The target is lysozyme from Chromadorea.

Target sequence: MVKFQDSDKCLEAIAKQESGGNKNIGCVMDKGSLSCGQFQIKLPYYKDAGEPGRQPGQPVEDAWKQCANDYSCAATSVKNYFDRYQNKCPDVPPCEAMARLHNGGPNGCNKSATDVYWNGVKDKL

Starting minibinder sequence: QKKEKLSKEEFKKALKAAKKEFGKAAKKYMSEEMKDVAEKNREKIYSEVEKGLYEEDDFDDPKNLKQVLLNKMIKIFQQLKEEKEEKEEKQ

Computed backbone of the complex, before any changes:
Amino acid sequence: MVKFQDSDKCLEAIAKQESGGNKNIGCVMDKGSLSCGQFQIKLPYYKDAGEPGRQPGQPVEDAWKQCANDYSCAATSVKNYFDRYQNKCPDVPPCEAMARLHNGGPNGCNKSATDVYWNGVKDKL
Amino acid sequence: QKKEKLSKEEFKKALKAAKKEFGKAAKKYMSEEMKDVAEKNREKIYSEVEKGLYEEDDFDDPKNLKQVLLNKMIKIFQQLKEEKEEKEEKQ
């Protein structure tokens, strides 16, 4: 039995929290840098997630926007980011960890400041 | 098709709705300390959301604008709370 309820449901809830699930949101300026796609992914996040879908020779900025604006690739990025940093979230249920890491960065699970974001995601499960 | 630019009316409606939802989130999810941070910085939170969007004109679909604005308000609140906690830890 999977303790993590359903990564698909968690991912959908995060997308709803970030953008209302808007497939055509594109890129939005957010505190001096762009956030792209349903999950509002920034370039450094994409790099930390292993640059999914990036082709040989492709500029990373182009790969990031392409990936972030495609739900499947963006969801892979969120899962990769979770995989990379989940060890910083001991004893945190998987969906909560994914949401807090997505919102607050590598230390998001240890920041009470991510509480409002997580509760918003939880309400959309 | 190209992203649709927000009308001034659409932006105002979405912003007003997002402010209302931010207040509901504060009531439902914030501790007293968190509410204090949000209340004391209300104008800063709202002005930063407005500044970011106007400067870049990155809107695409007005039907989800409220949620985008709300999420930006939440992120600004989070930064302000983190800054307060960091300051207190160093004192």

All structures and effects on binding described here come from computation, not from measurement.

The first variant carries K81F in helix 3 of the binder, where the lysine hydrogen-bonds to target S112 and rests against A113. Predicted affinity increases, and this variant becomes the baseline, the design on which further changes are made. F81 keeps the contact with target A113 without the hydrogen bond, and elsewhere binder E48 gains a salt bridge to target K31. A nonpolar ring probably suits the alanine's methyl group better than a flexible, charged side chain does.

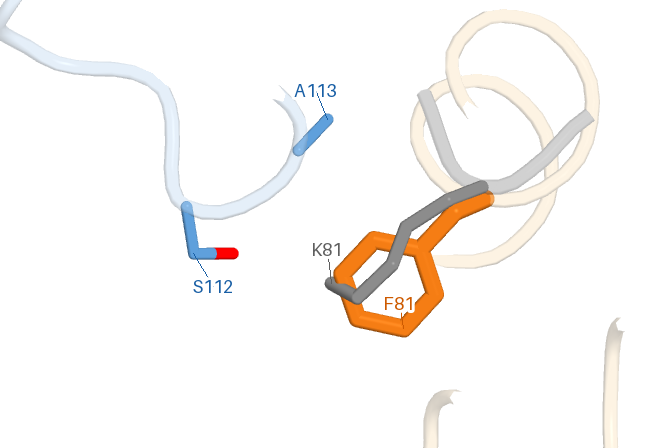
K81F beside target S112 and A113, with the old side chain in gray, the new one in orange and target residues in blue. Each close-up shows one of several predicted models, with close polar atoms joined by dashes; the discussion ignores those that don't recur across predictions.

M34V+E82D shortens two side chains. Binder M34, in helix 2, lies against target S112 and D115, while E82, in helix 3, touches target A113 and forms a salt bridge with K111. The variant comes out far behind in the prediction. It cannot be placed reliably on the target, so its contacts are unknown. The shorter residues may fail to reach their partners, but either change could be responsible.

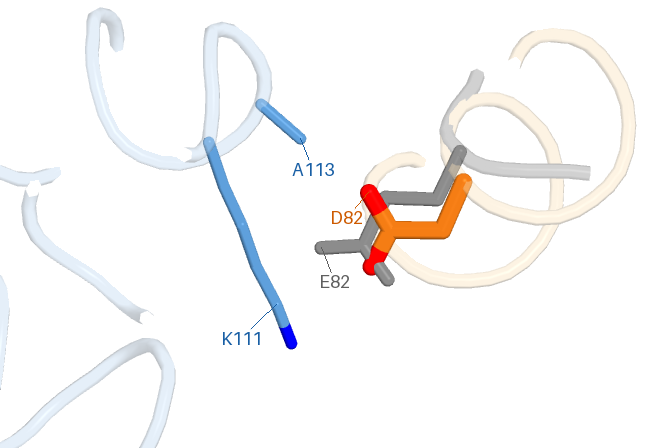
E82D with target K111 and A113.

Q67R replaces a helix 3 glutamine that hydrogen-bonds to the backbone of target Q17 and also contacts G20. This variant is inferior by the score. R67 lies along target S19 and G20, lacks the hydrogen bond and comes close to target K124. The lost bond and repulsion between two positive charges probably both contribute.

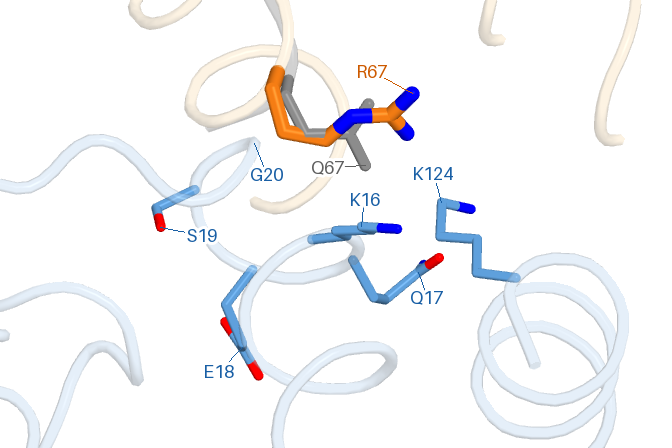
Q67R with target residues K16 to G20 and K124.

In M34L+K72Y, the methionine next to target S112 and D115 changes together with a helix 3 lysine that pairs with target D30 and hydrogen-bonds to the M29 backbone. Predicted affinity decreases. L34 retains only target S112, and Y72 contacts target D30 and K31, bonding to the latter's backbone. Binder K75 takes over the salt bridge to D30, but other interactions disappear, including the bridge from binder E48 to target K31. A neutral ring may be a poor partner for the aspartate, although its effect cannot be separated from that of M34L.

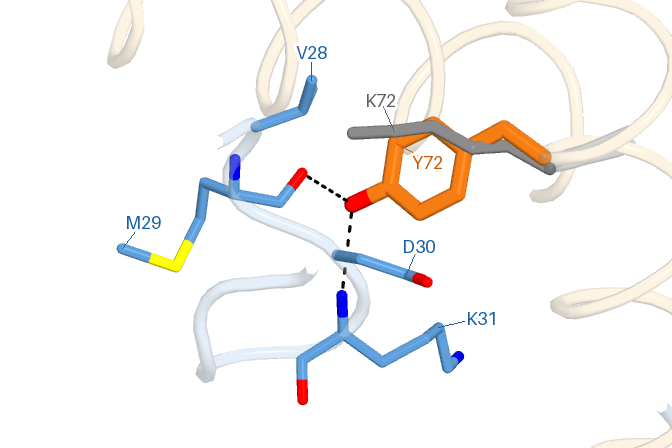
K72Y with target V28, M29, D30 and K31.

M30K alters the loop between binder helices 1 and 2, where the methionine sits against target V116. By the model, the variant is far less likely to bind. No dependable bound arrangement emerges. A plausible reason is the cost of bringing a charged group, which favors water, against a nonpolar valine.

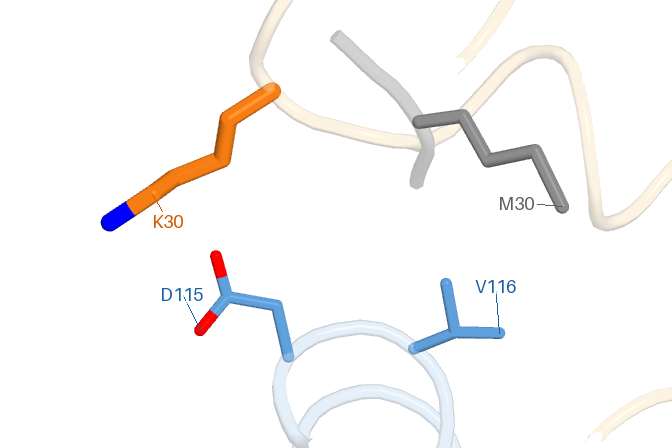
M30K overlaid on the baseline pose, with target D115 and V116.

I74A trims a helix 3 isoleucine that contacts target V116 and Y117. The variant is about level with the baseline by the score and is not adopted. The binder docks differently, however, with A74 against target Q55 and P56. The similar result therefore does not show that the isoleucine is dispensable, since it may help hold the binder at the original site.

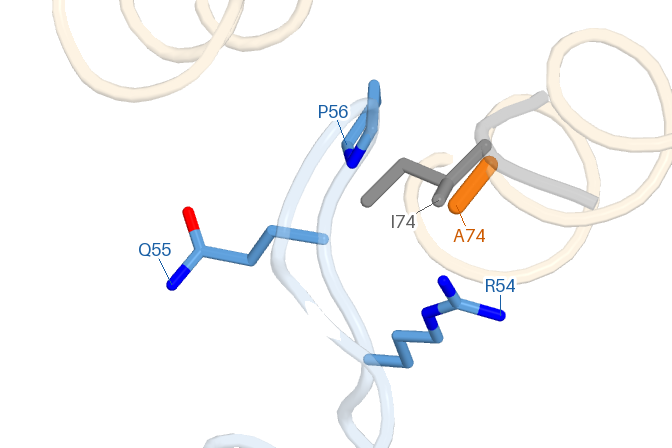
I74A with target R54, Q55 and P56, the baseline binder overlaid on the variant's pose.

A25Q lengthens a helix 1 residue that only grazes target V116. The prediction puts this variant behind the baseline. Q25 makes the same marginal contact, so the contacts do not explain the loss.

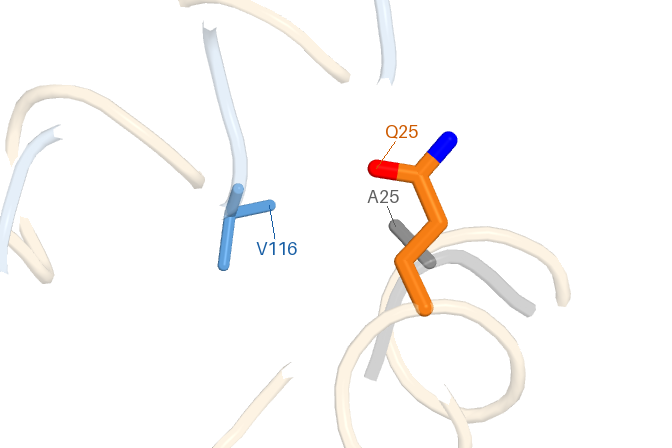
A25Q with target V116.

I74F puts an aromatic ring in place of the isoleucine lying against target V116 and Y117. Predicted affinity decreases sharply, and the model finds no trustworthy placement for the binder. Both residues are hydrophobic, which suggests that the larger, rigid ring has the wrong size or shape for this spot.

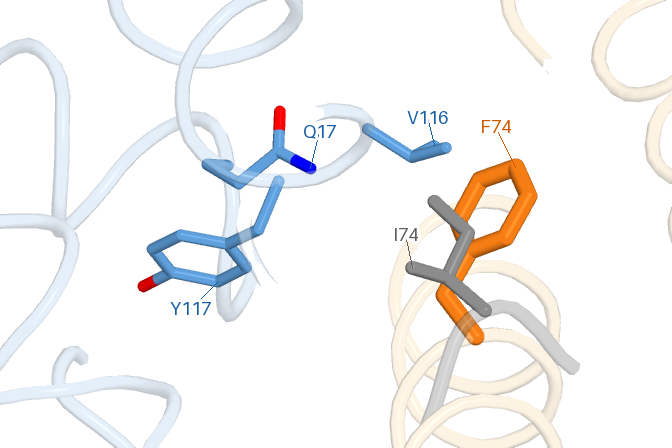
I74F with target Q17, V116 and Y117.

Q67R+N71R changes two amides a turn apart on helix 3. Binder Q67 bonds to the backbone of target Q17, and N71 bonds to target Q17 and E18 while touching Y117. The variant is far inferior by the score, and its bound position is uncertain. Because Q67R alone costs less, N71R probably adds to the damage, perhaps because arginine is too long to reproduce the asparagine's hydrogen bonds.

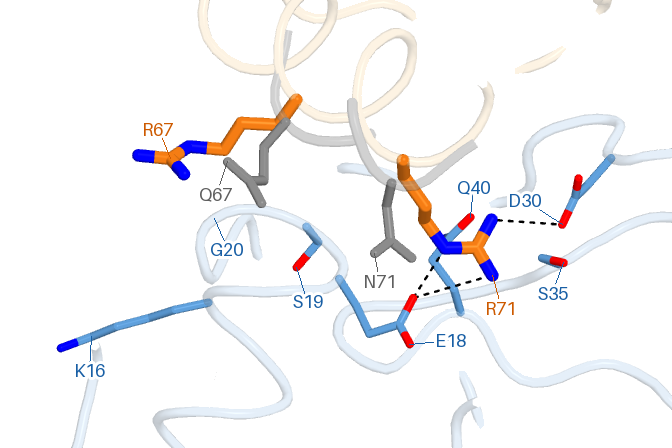
Q67R+N71R with target K16, E18, S19, G20, D30, S35 and Q40.

G52F+Q79E changes a glycine in helix 2 and a glutamine in helix 3, neither of which contacts the target consistently in the baseline. The variant comes out ahead in the prediction, and both changes are carried forward. F52 brushes target M29, and E79 forms a salt bridge with target K31. Charge pairing, added nonpolar surface and a helix stabilized by the removal of glycine could each help, but neither change is tested alone.

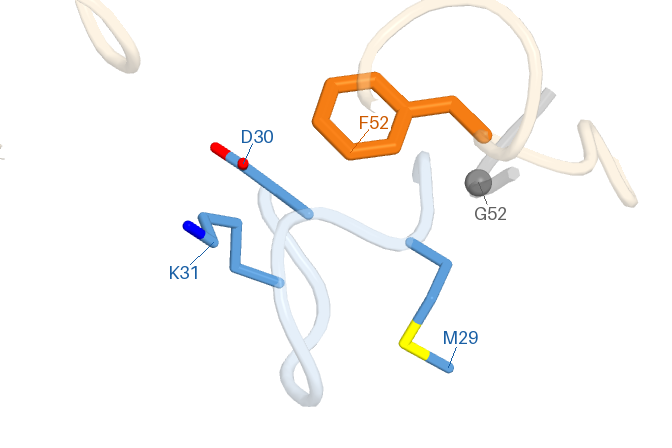
G52F with target M29, D30 and K31.

Y29K replaces a helix 1 tyrosine that lies against target V116 and N119 and hydrogen-bonds to D123. The model rates this variant less likely to bind. K29 still touches target N119 and forms a salt bridge with D123, but the V116 contact is gone, and binder K28 loses its own bridge to D123. The change appears to swap one ion pair for another while giving up the ring's packing.

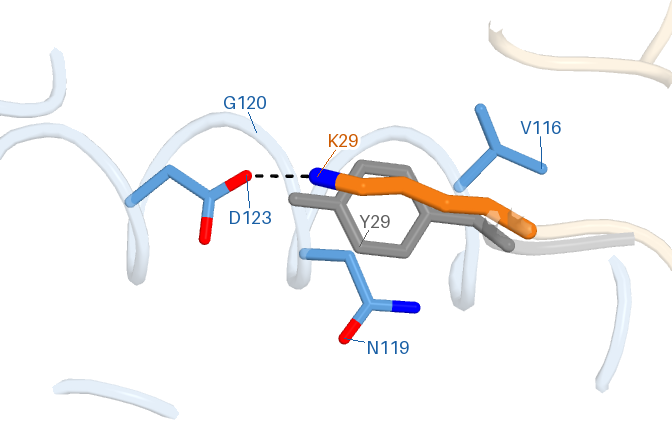
Y29K with target V116, N119, G120 and D123.

L53M+F59N involves two lightly engaged binder residues: L53 in helix 2 grazes target M29, and F59 in the following loop grazes target N22. Predicted affinity decreases greatly. M53 has no consistent partner, N59 lightly touches target N22 and I25, and binder E79 loses its salt bridge to target K31. These modest differences hardly account for so large an effect. One or both original residues may instead support the binder's own structure around the loop.

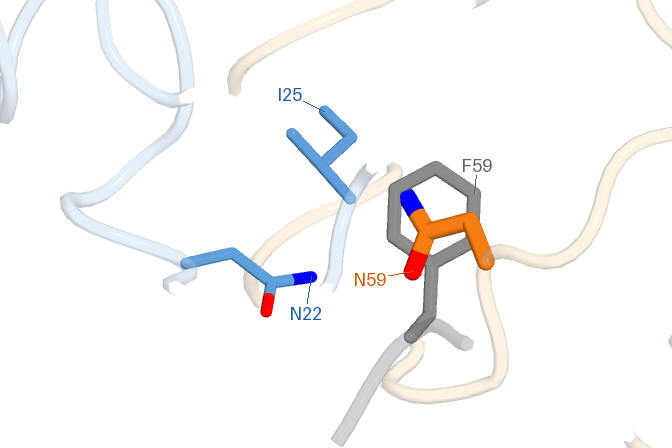
F59N with target N22 and I25.

Y54F+E79W changes a helix 2 tyrosine that contacts target V28 and the glutamate paired with target K31. Predicted affinity is essentially unchanged, and the baseline stays. F54 makes no lasting target contact, while W79 rests against K31. Binder K75 gains a salt bridge to target E18, and binder N71 loses contact with target Y117. Gains and losses may cancel, and the E79 salt bridge does not seem essential.

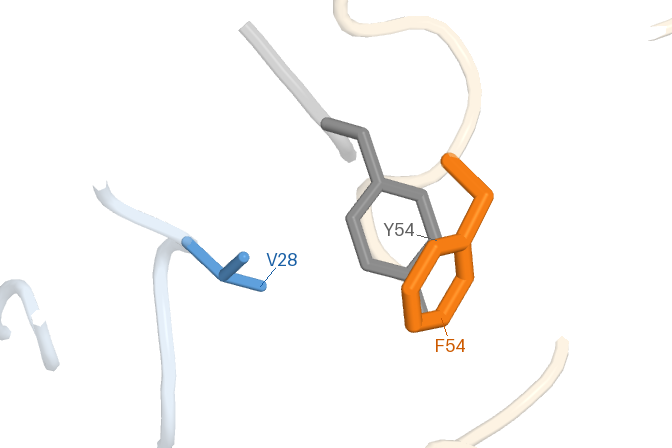
Y54F with target V28.

D58N removes a charge from the loop between helices 2 and 3, where the aspartate makes only glancing contact with target N22 and N24. This variant is superior by the score and becomes the baseline. N58 hydrogen-bonds through its backbone to target N22, and it both touches target I25 and bonds to that residue's backbone. Unlike aspartate, asparagine has a side chain that can donate a hydrogen bond, which probably helps it settle against this target loop.

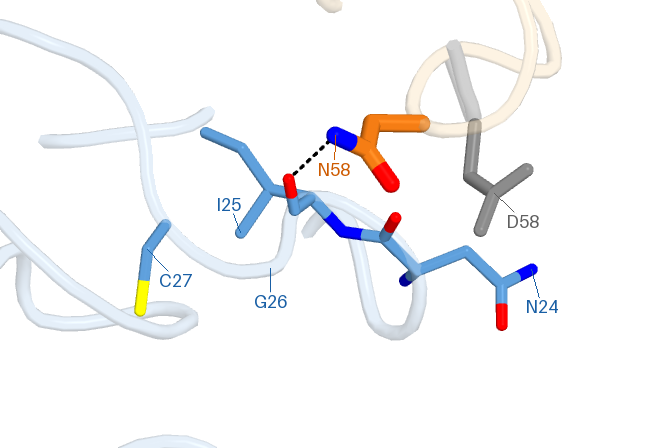
D58N with target N24, I25, G26 and C27.

Y29R+N64A replaces the tyrosine that engages target V116, N119 and D123, along with a helix 3 asparagine that touches target N22. The pair comes out behind in the prediction. R29 contacts target N119 and pairs with D123 but misses V116, and A64 still touches N22. Some polar contacts appear elsewhere, while helix 3 loses packing against target Q17, S19 and Y117. The resemblance to Y29K suggests that the missing ring matters, though N64A may share the cost.

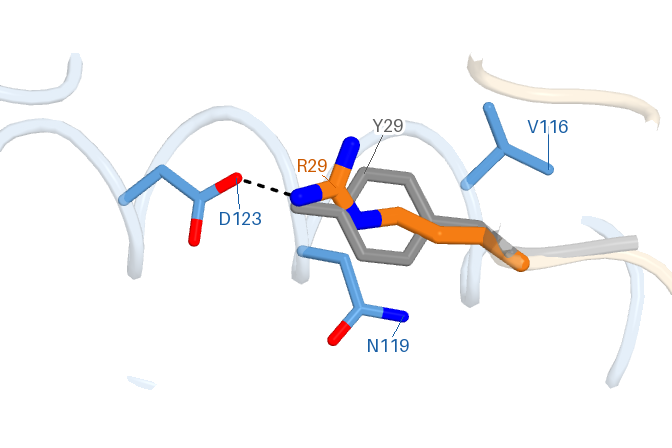
Y29R with target V116, N119 and D123.

Y29R+Q67R combines the same tyrosine replacement with a change to the glutamine that bonds to the target Q17 backbone and touches S19 and G20. The variant is much less likely to bind, by the model. R29 again pairs with target D123 without reaching V116. R67 keeps only the contact with target G20 and sits near the positive K124. The penalties suggested by earlier variants at these two positions probably accumulate.

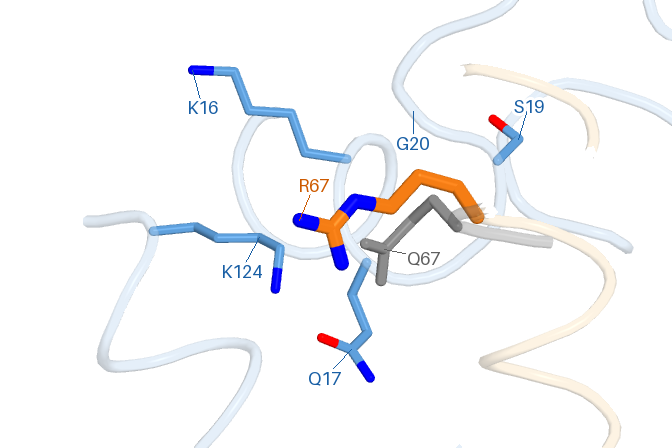
Q67R with target K16, Q17, S19, G20 and K124.

F81H exchanges the ring resting on target A113 for a smaller, more polar one. Predicted affinity decreases. H81 only skims target S112 and A113, although binder N58 gains a contact with target V28. Together with K81F, this suggests that position 81 benefits more from hydrophobic contact than from the ability to hydrogen-bond.

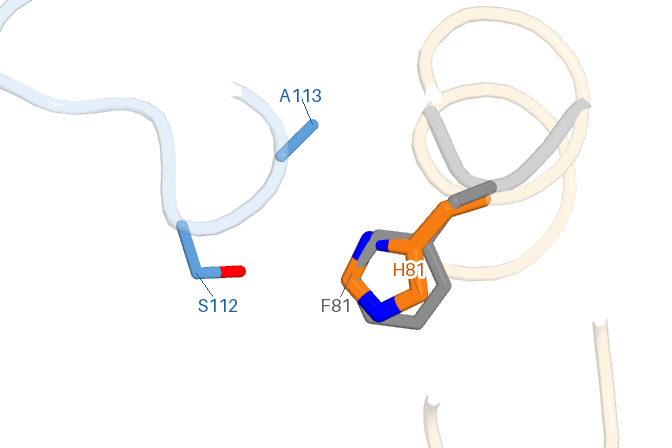
F81H with target S112 and A113.

F11A+N64F removes a helix 1 ring that has no regular target contact and places one in helix 3, where the asparagine touches target N22. By the model, the variant is more likely to bind, and both changes enter the baseline. A11 remains out of contact, whereas F64 spreads over target G20, G21 and N22. Elsewhere, binder E48 pairs with target K31, binder E55 approaches target M29 and the like-charged D30, and some contacts with target I25, V116 and Y117 are lost. Glycines leave the backbone accessible to a flat ring, which may explain the gain, but the effect of N64F is not isolated from that of F11A.

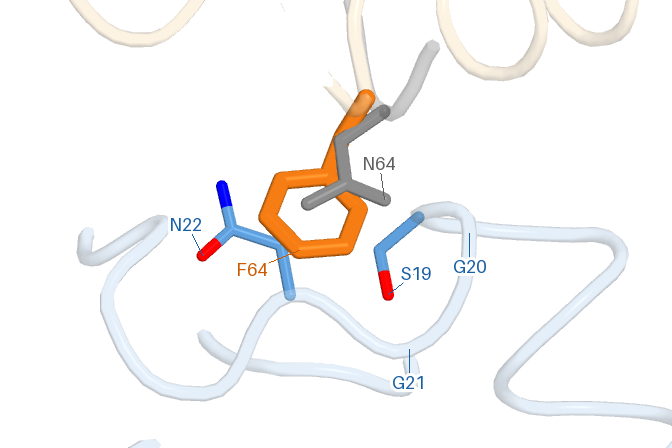
N64F with target S19, G20, G21 and N22.

N71Q adds a methylene group to the helix 3 amide that hydrogen-bonds to target Q17 and E18. The variant comes out about even in the prediction and is not retained. Q71 keeps the bond to target Q17, loses that to E18 and touches Y117. Binder K28 gains a salt bridge to target D123, and binder K75 trades its bridge to target E18 for a bond to the N103 backbone. These exchanges seem to offset one another.

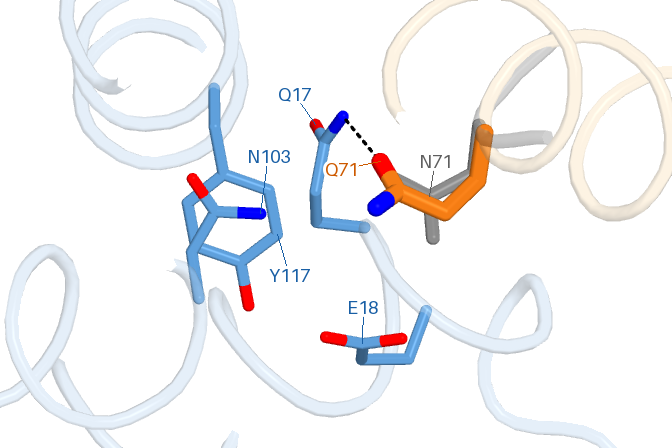
N71Q with target Q17, E18, N103 and Y117.

The best design carries F11A+G52F+D58N+N64F+Q79E+K81F. It is far superior to the starting design by the score, and its interface is predicted with confidence.

Final sequence: QKKEKLSKEEAKKALKAAKKEFGKAAKKYMSEEMKDVAEKNREKIYSEVEKFLYEEDNFDDPKFLKQVLLNKMIKIFQELFEEKEEKEEKQ

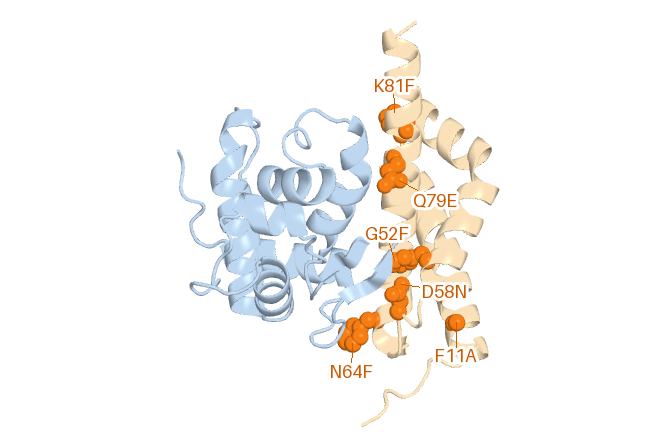
The final complex, with the target in pale blue, the binder in pale orange and side chains that differ from the start as orange spheres.

For this target, the predictions favor an interface carried mainly by binder helix 3, with a phenylalanine toward each end: F64 over target G20 to N22, and F81 against target A113. Between them, neutral amides suit positions 67 and 71, where they hydrogen-bond to target Q17 and, in the case of N71, E18. Glutamine serves about as well as asparagine at 71. A medium-sized aliphatic residue at 74 fits against target V116 and Y117. Complementary charges line the site, with binder K72, K75, E82 and E48 meeting target D30, E18, K111 and K31, respectively, although none of these pairs is tested alone.

Outside helix 3, the predictions favor tyrosine at 29 against target N119 and D123, methionine at 30 against target V116, and asparagine over aspartate at 58. Binder M34 stays against target S112 and D115. In the final model, binder F52, N58 and F59 gather around target V28, and E79 no longer has a steady partner, so the contacts that accompany a gain need not persist.

The predictions disfavor arginine at 67 near target K124, lysine at 29 or 30, glutamine at 25, phenylalanine at 74 and the polar residues tried at 81. Alanine at 74 carries the risk of a different binding pose. The variants that alter M34 together with K72 or E82, replace both L53 and F59, or include arginine at 29 or 71 are also best avoided, though the evidence against them comes only from combined changes.